# Strand and loop: shaping a minibinder interface

The starting design is a 79-residue minibinder that lays its first strand alongside a strand of its target, a Halobacterial output domain-containing protein from Methanocella sp. CWC-04. All structures and binding effects here are computed and would need confirming by experiment.

Target: MNMSDEYPESLQEAIEMAKNKLSKMLGAPQNTLAVISSEEITWPDTSLGMPEPGKSYAQMLVEGYRIVLSFGDKKYEFHIGNGMVKMD

Starting binder: RIKLFSFRRGNKELDLLYKYDDNGKLLKVTAYLFEDGDADNYGLDDAIAAALFPPEDIKNIDKDYDKLFDEAEKALEAQ

The two are predicted to dock like this:
Amino acid sequence: MNMSDEYPESLQEAIEMAKNKLSKMLGAPQNTLAVISSEEITWPDTSLGMPEPGKSYAQMLVEGYRIVLSFGDKKYEFHIGNGMVKMD
Amino acid sequence: RIKLFSFRRGNKELDLLYKYDDNGKLLKVTAYLFEDGDADNYGLDDAIAAALFPPEDIKNIDKDYDKLFDEAEKALEAQ
Repeated sequence: MNMSDEYPESLQEAIEMAKNKLSKMLGAPQNTLAVISSEEITWPDTSLGMPEPGKSYAQMLVEGYRIVLSFGDKKYEFHIGNGMVKMD
Repeated sequence: RIKLFSFRRGNKELDLLYKYDDNGKLLKVTAYLFEDGDADNYGLDDAIAAALFPPEDIKNIDKDYDKLFDEAEKALEAQ
């Protein structure tokens, strides 16, 4: 099974992936995290909406997800697609 | 402030975390390699992770991240 082409396969799976990663990063139980927003999105290029200064990206549409979680007063935005997860 | 980059290749996943202070200075690089989902995971020593995965290398990674996995696996076997 090619995990990079199929996972996450749904918005709910993307939310669960984001919660799992944030929970591990913060050392916090998942039930302390709230979903602020979640959506399926088509990214316009391979930067997944998080371009780095001075870098060029492949100009191809990338199907993915945008998930925003909160812990306390802080928000964490996850961009998912093309076998990658980016969070800032 | 934390940035995460997570890459998947086959049954493996590589997570790179970059911690910055309020002025944007890089404080710490953490690298974990996962196999078969979360069943097995391996962390690199912080100094090794910082040497192997400076954020500028991630800036240049678009689709071809075989180098990242190869470097992580090689370093884990050495430590």

Binder L4, S6 and R8 make backbone hydrogen bonds with target M87, V85 and G83. The binder's second strand faces a target helix, and a binder loop reaches the target's loops. Each round swaps binder residues in the template, the best design so far.

## The first strand and its surroundings

Round 1. Binder K3 forms a salt bridge with target E52 and rests against target D88. Which way does K3->M move binding?

Result: Downward, by prediction. No reliable pose emerges. Methionine keeps the length but drops the charge, which probably matters between acidic residues.

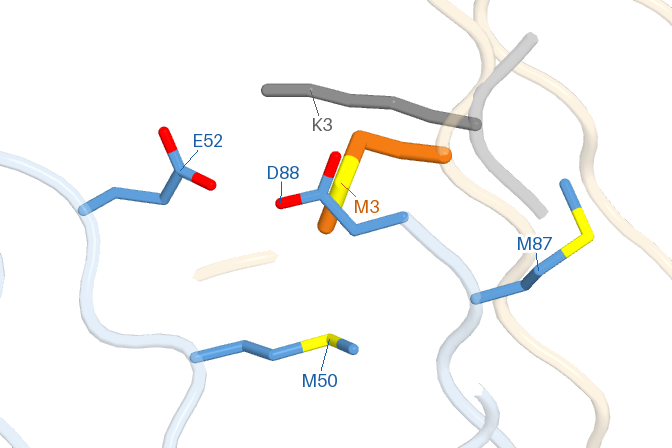
K3->M near target E52 and D88, with the old side chain gray, the new one orange and target residues blue. Here and below, any dashes link polar atoms that lie close in one sampled model; some don't hold up in repeat predictions, and the text doesn't count them.

Round 2. Binder L4 nestles against target K21, M25 and M87, while binder Y65 hydrogen-bonds to target N82's backbone. Would binding be better or worse after L4->R and Y65->F?

Result: Worse, the prediction says, and the pose is uncertain. Arginine brings charge to a greasy patch and phenylalanine lacks the hydroxyl, so either could be responsible.

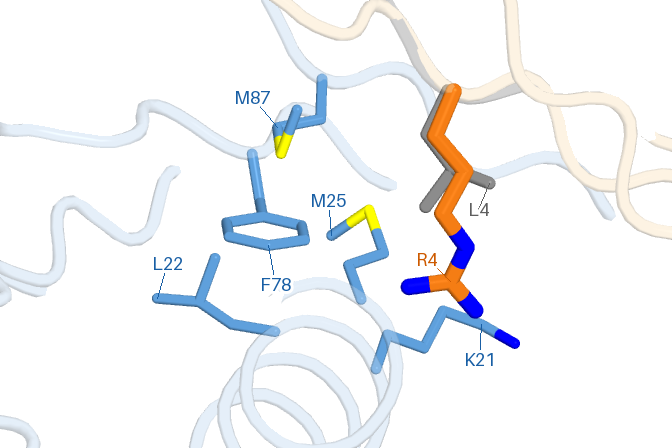
L4->R laid onto the earlier pose, near target K21, M25 and M87.

Round 3. Does K3->N, replacing the binder lysine that pairs with target E52, strengthen the hold?

Result: No, predicted binding weakens, with no dependable pose. Both a greasy and a polar replacement fall short, suggesting that the positive charge counts.

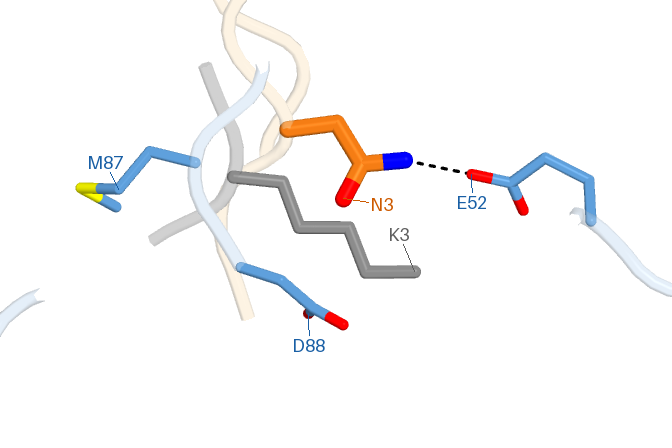
K3->N beside target E52 and D88.

Round 4. Binder R1 pairs with target D88, F5 leans on target K86, and D62 hydrogen-bonds to target T46 and A58. Binder I61 has no stable contact. Would R1->I, F5->A, I61->L and D62->S tighten or loosen the grip?

Result: Loosen it, as modelled. The pose is unresolved, and with several contacts altered together, no one swap takes the blame.

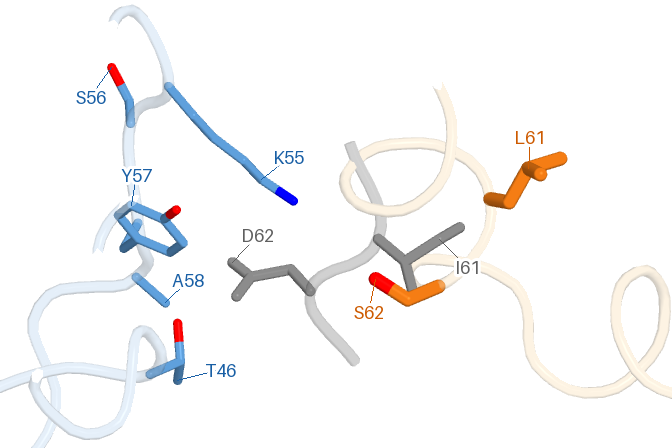
D62->S and I61->L laid onto the earlier pose, near target T46, S56 and A58.

## The loop and the binder's body

Round 5. Binder L17 touches target M25, and binder K59 hydrogen-bonds with target P53 and K55. Where do L17->M and K59->E take binding?

Result: Neither up nor down, by prediction, so the template stays. The pose is too uncertain to explain why.

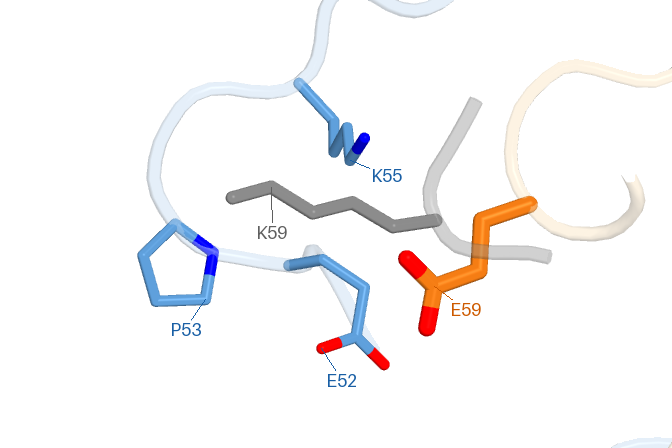
K59->E near target E52, P53 and K55.

Round 6. Binder I61 has no lasting target contact. Would binding be better or worse after I61->Q?

Result: Better, as computed, and this becomes the template. Q61 makes no stable contact either. Binder E56's backbone gains a hydrogen bond to target K55, while binder D62 loses its bond to target T46. A polar residue may help the loop settle differently.

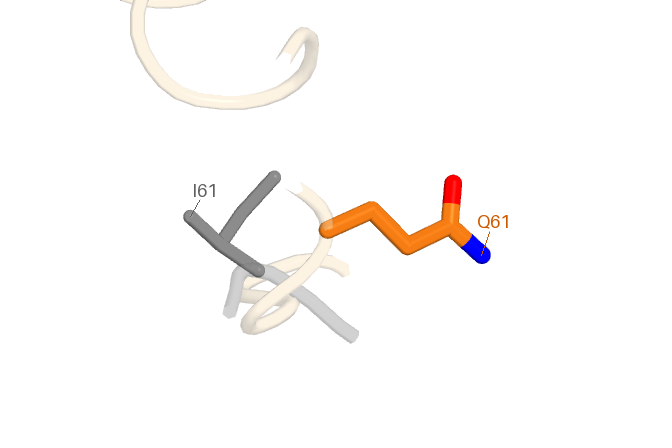
I61->Q with the old binder laid onto the new pose, and no target residue close enough to draw.

Round 7. Binder A31 and Y32, on the third strand, make no consistent target contact. Do A31->L and Y32->E strengthen the hold?

Result: Yes, predicted binding strengthens, and both carry forward. Neither new residue engages the target steadily, but binder R8 gains a hydrogen bond to target S4's backbone. The benefit may be indirect.

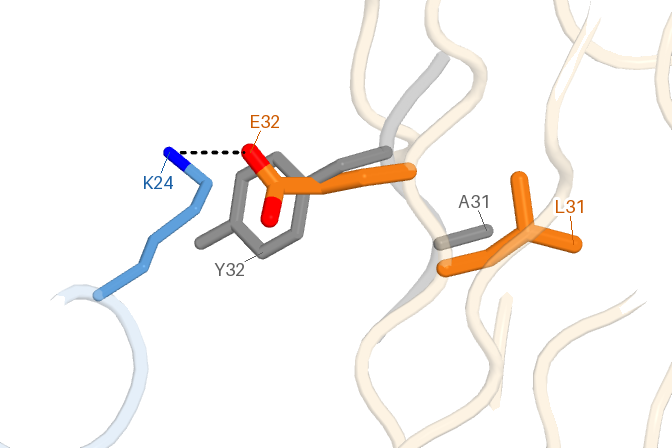
Y32->E and A31->L, with target K24.

Round 8. Binder G43 (fourth strand), I58 (loop), E71 and L76 (second helix) all lack regular target contacts. Would G43->V, I58->F, E71->A and L76->I tighten or loosen the grip?

Result: Tighten it, by prediction, and all four join the template. The backbones of binder F58 and P55 now hydrogen-bond to target K55. Binder K59 pairs backbones with target S56, and binder Q61 bonds to target K86. The loop seems better seated, though no single swap can be credited.

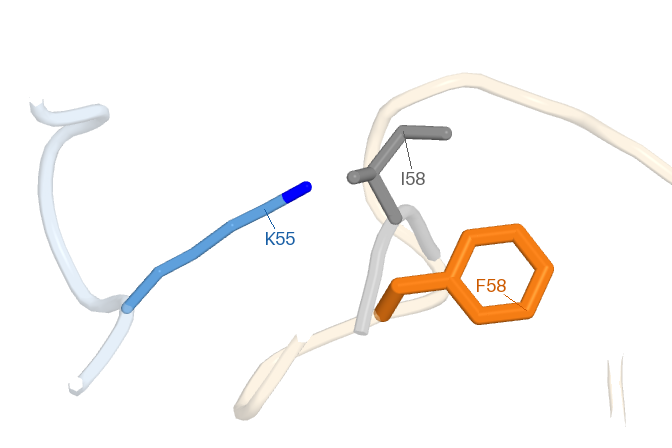
I58->F beside target K55.

## The paired strands and the loop anchor

Round 9. Binder L4 lies on target K21 and M25, F5 on target E52 and K86, and F7 on target M84. Binder E13 pairs with target K21. Which way do L4->M, F5->A, F7->I and E13->L move binding?

Result: Sharply downward, by prediction. The binder sits differently, with M4 and A5 losing steady contact and I7 and L13 meeting target A58 and Q59, respectively. The original strand pairing apparently gives way.

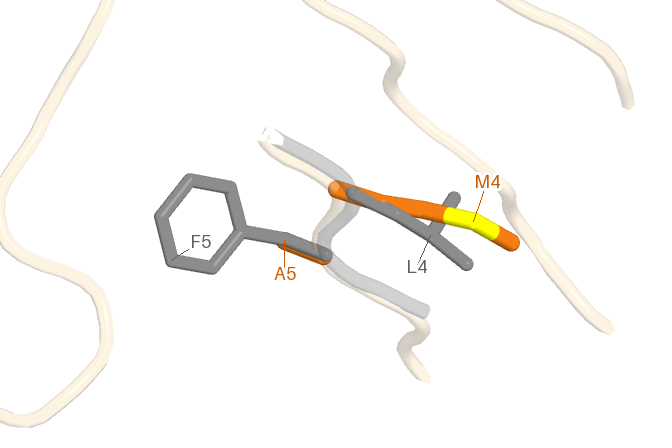
L4->M and F5->A with the old binder laid onto the new pose, and no target residue close enough to draw.

Round 10. Binder D36 grazes target M3, and binder D62 now hydrogen-bonds to target T46 again, as well as A58's backbone. Would binding be better or worse after D36->I and D62->L?

Result: Worse, apparently, in the prediction. Binder I36 has no stable contact and L62 only brushes target N82. Binder P55 and Q61 lose their bonds to target K55 and K86. Leucine cannot replace aspartate's hydrogen bonds, which plausibly unsettles the loop.

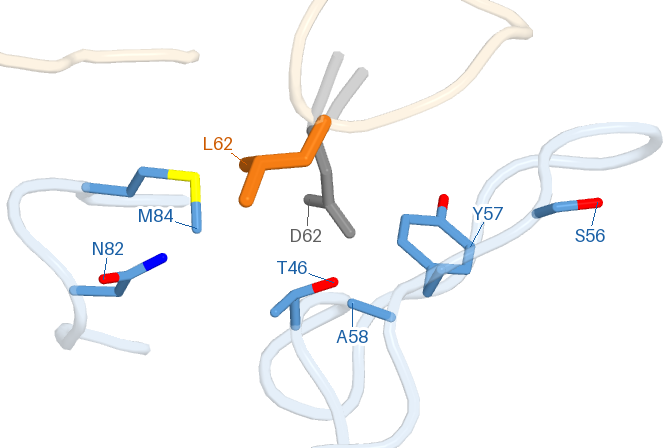
D62->L near target T46, A58 and N82.

Round 11. Binder F7 rests on target M84. Does F7->I strengthen the hold?

Result: No, predicted binding gets far weaker. The pose changes, putting binder I7 against target S56. A flat aromatic ring probably suits the methionine better than a branched chain does. This swap alone might account for round 9.

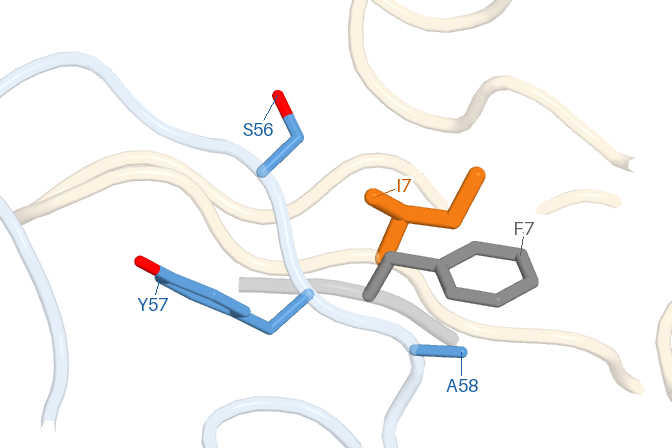
F7->I with the old binder laid onto the new pose, near target S56, Y57 and A58.

## Charges and hydrogen bonds across the interface

Round 12. Binder F5 lies against target E52 and K86, and binder E32 has by now formed a salt bridge with target K24. Would F5->E and E32->Y tighten or loosen the grip?

Result: Tighten it, as modelled, giving a new template. Binder E5 pairs with target K86, despite the like charge of target E52 nearby. Binder Y32 makes no steady contact, and binder I2 leaves target M87. The new salt bridge may outweigh these costs, though the swaps are not tested separately.

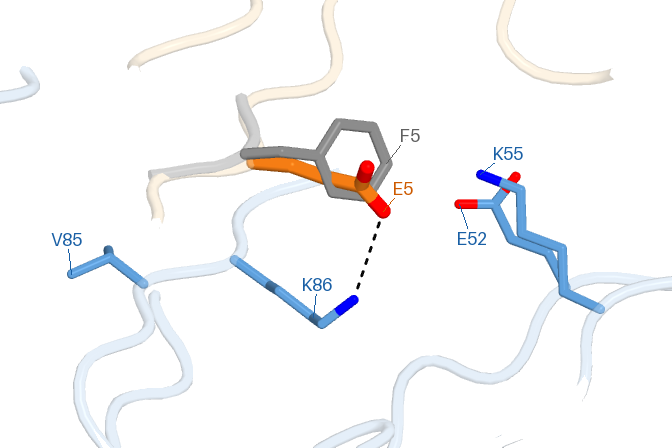
F5->E near target E52 and K86.

Round 13. Binder Y32 and L44 have no lasting target contacts. Where do Y32->E and L44->E take binding?

Result: Downward, by prediction. Binder E32 regains target K24 and E44 finds no partner, while binder S6 loses its hydrogen bond to target K21. An added salt bridge is evidently no guarantee.

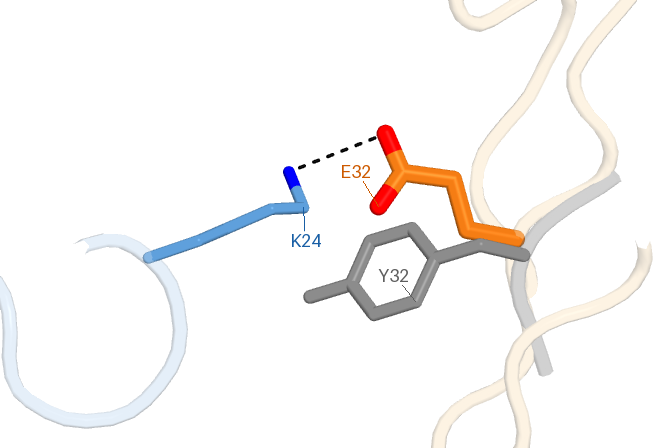
Y32->E beside target K24.

Round 14. Binder D38 pairs with target K24, while binder D45 has no stable contact. Would binding be better or worse after D38->K and D45->L?

Result: Much worse, as computed. Neither new residue holds the target, and binder K59 loses its backbone bond to target S56. Setting lysine against lysine is a likely contributor.

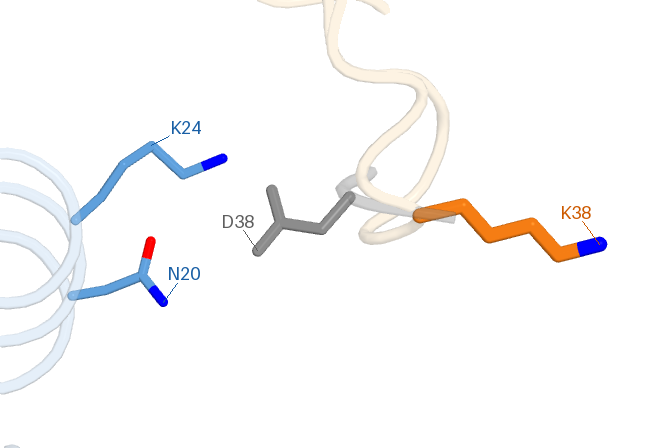
D38->K near target N20 and K24.

Round 15. Binder L4 sits on target K21 and M25, and E13 touches target N2 and pairs with target K21. Binder D38 pairs with target K24, and P55 skims target K55. Do L4->V, E13->V, D38->E and P55->S strengthen the hold?

Result: No, predicted binding falls steeply, with no trustworthy pose. Valine's shorter reach at position 4 and the lost charge at 13 are both suspects.

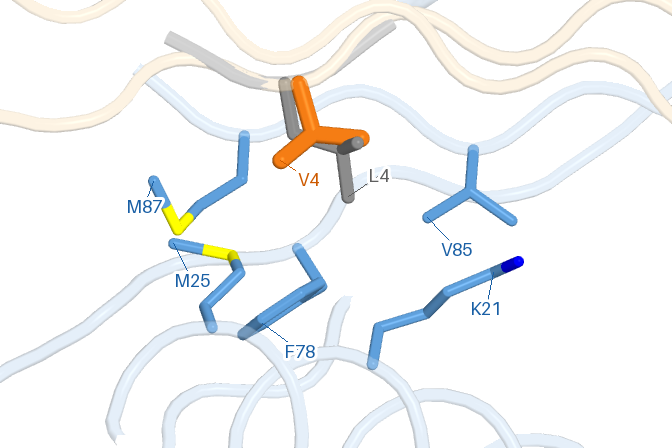
L4->V laid onto the earlier pose, near target K21, M25 and M87.

Round 16. Binder S6 hydrogen-bonds to target K21 and V85, and binder D62 to target T46 and A58. Would S6->M and D62->M tighten or loosen the grip?

Result: Loosen it greatly, by prediction, leaving the pose in doubt. Both swaps put long, greasy chains where short, polar ones probably fit better.

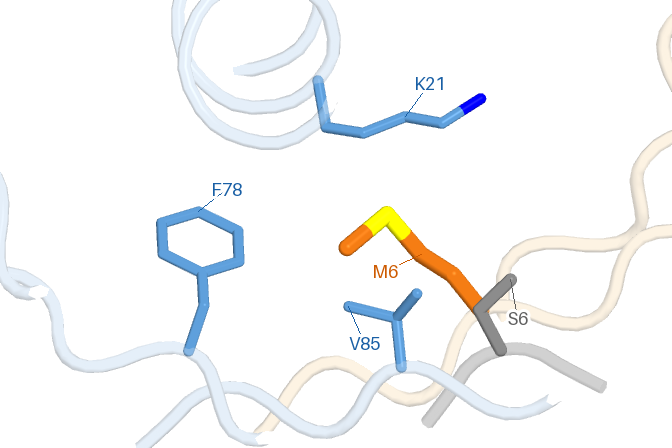
S6->M near target K21, F78 and V85.

Round 17. Binder D38 pairs with target K24. Binder Q61 now hydrogen-bonds with target T46, S56 and K86 and lies against target Y57. Which way do D38->K and Q61->L move binding?

Result: Far downward, as modelled. Binder K38 has no steady partner and L61 merely rests on target T46. Binder S6 and K59 lose their bonds to target K21 and S56. Leucine lacks glutamine's amide, but D38->K, shared with round 14, could also explain the drop.

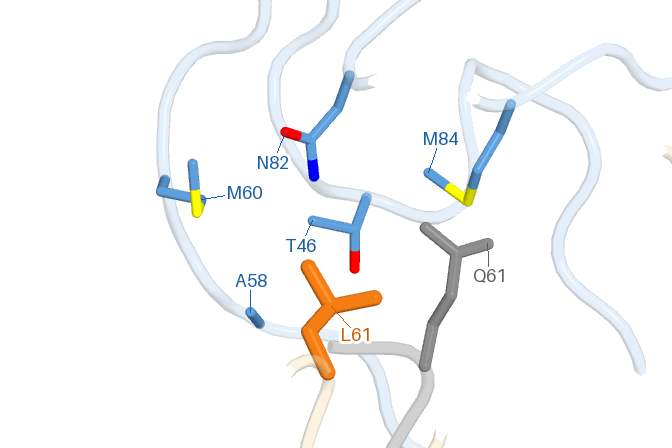
Q61->L with the old binder laid onto the new pose, near target T46, A58 and M84.

## The whole interface

The best design comes from round 12, with a confidently modelled interface and far better predicted binding than the start. It carries F5->E, A31->L, G43->V, I58->F, I61->Q, E71->A and L76->I, with position 32 back to tyrosine.

Final binder: RIKLESFRRGNKELDLLYKYDDNGKLLKVTLYLFEDGDADNYVLDDAIAAALFPPEDFKNQDKDYDKLFDAAEKAIEAQ

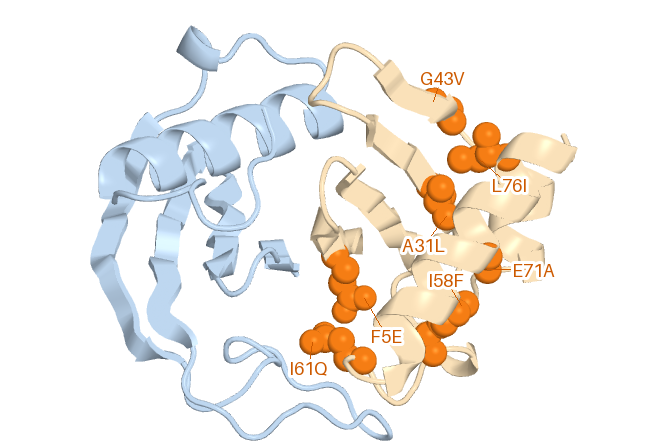
The final complex, with the target pale blue, the binder pale orange and side chains that differ from the start as orange spheres.

The predictions favor a first strand paired with the target's backbone, carrying a positive K3 toward target E52 and an aromatic F7 on target M84. Single swaps support those two choices.

Evidence from combined swaps favors leucine at binder position 4 against target K21 and M25, a small polar S6, and acids at binder positions 5, 13 and 38 facing target K86, K21 and K24, respectively. In the binder's loop, polar Q61 and D62 supply hydrogen bonds around target T46, S56 and A58.

The predictions argue against neutralizing binder K3, trading binder F7's ring for a branched chain, facing target K24 with another lysine, or making the binder's polar anchors greasy.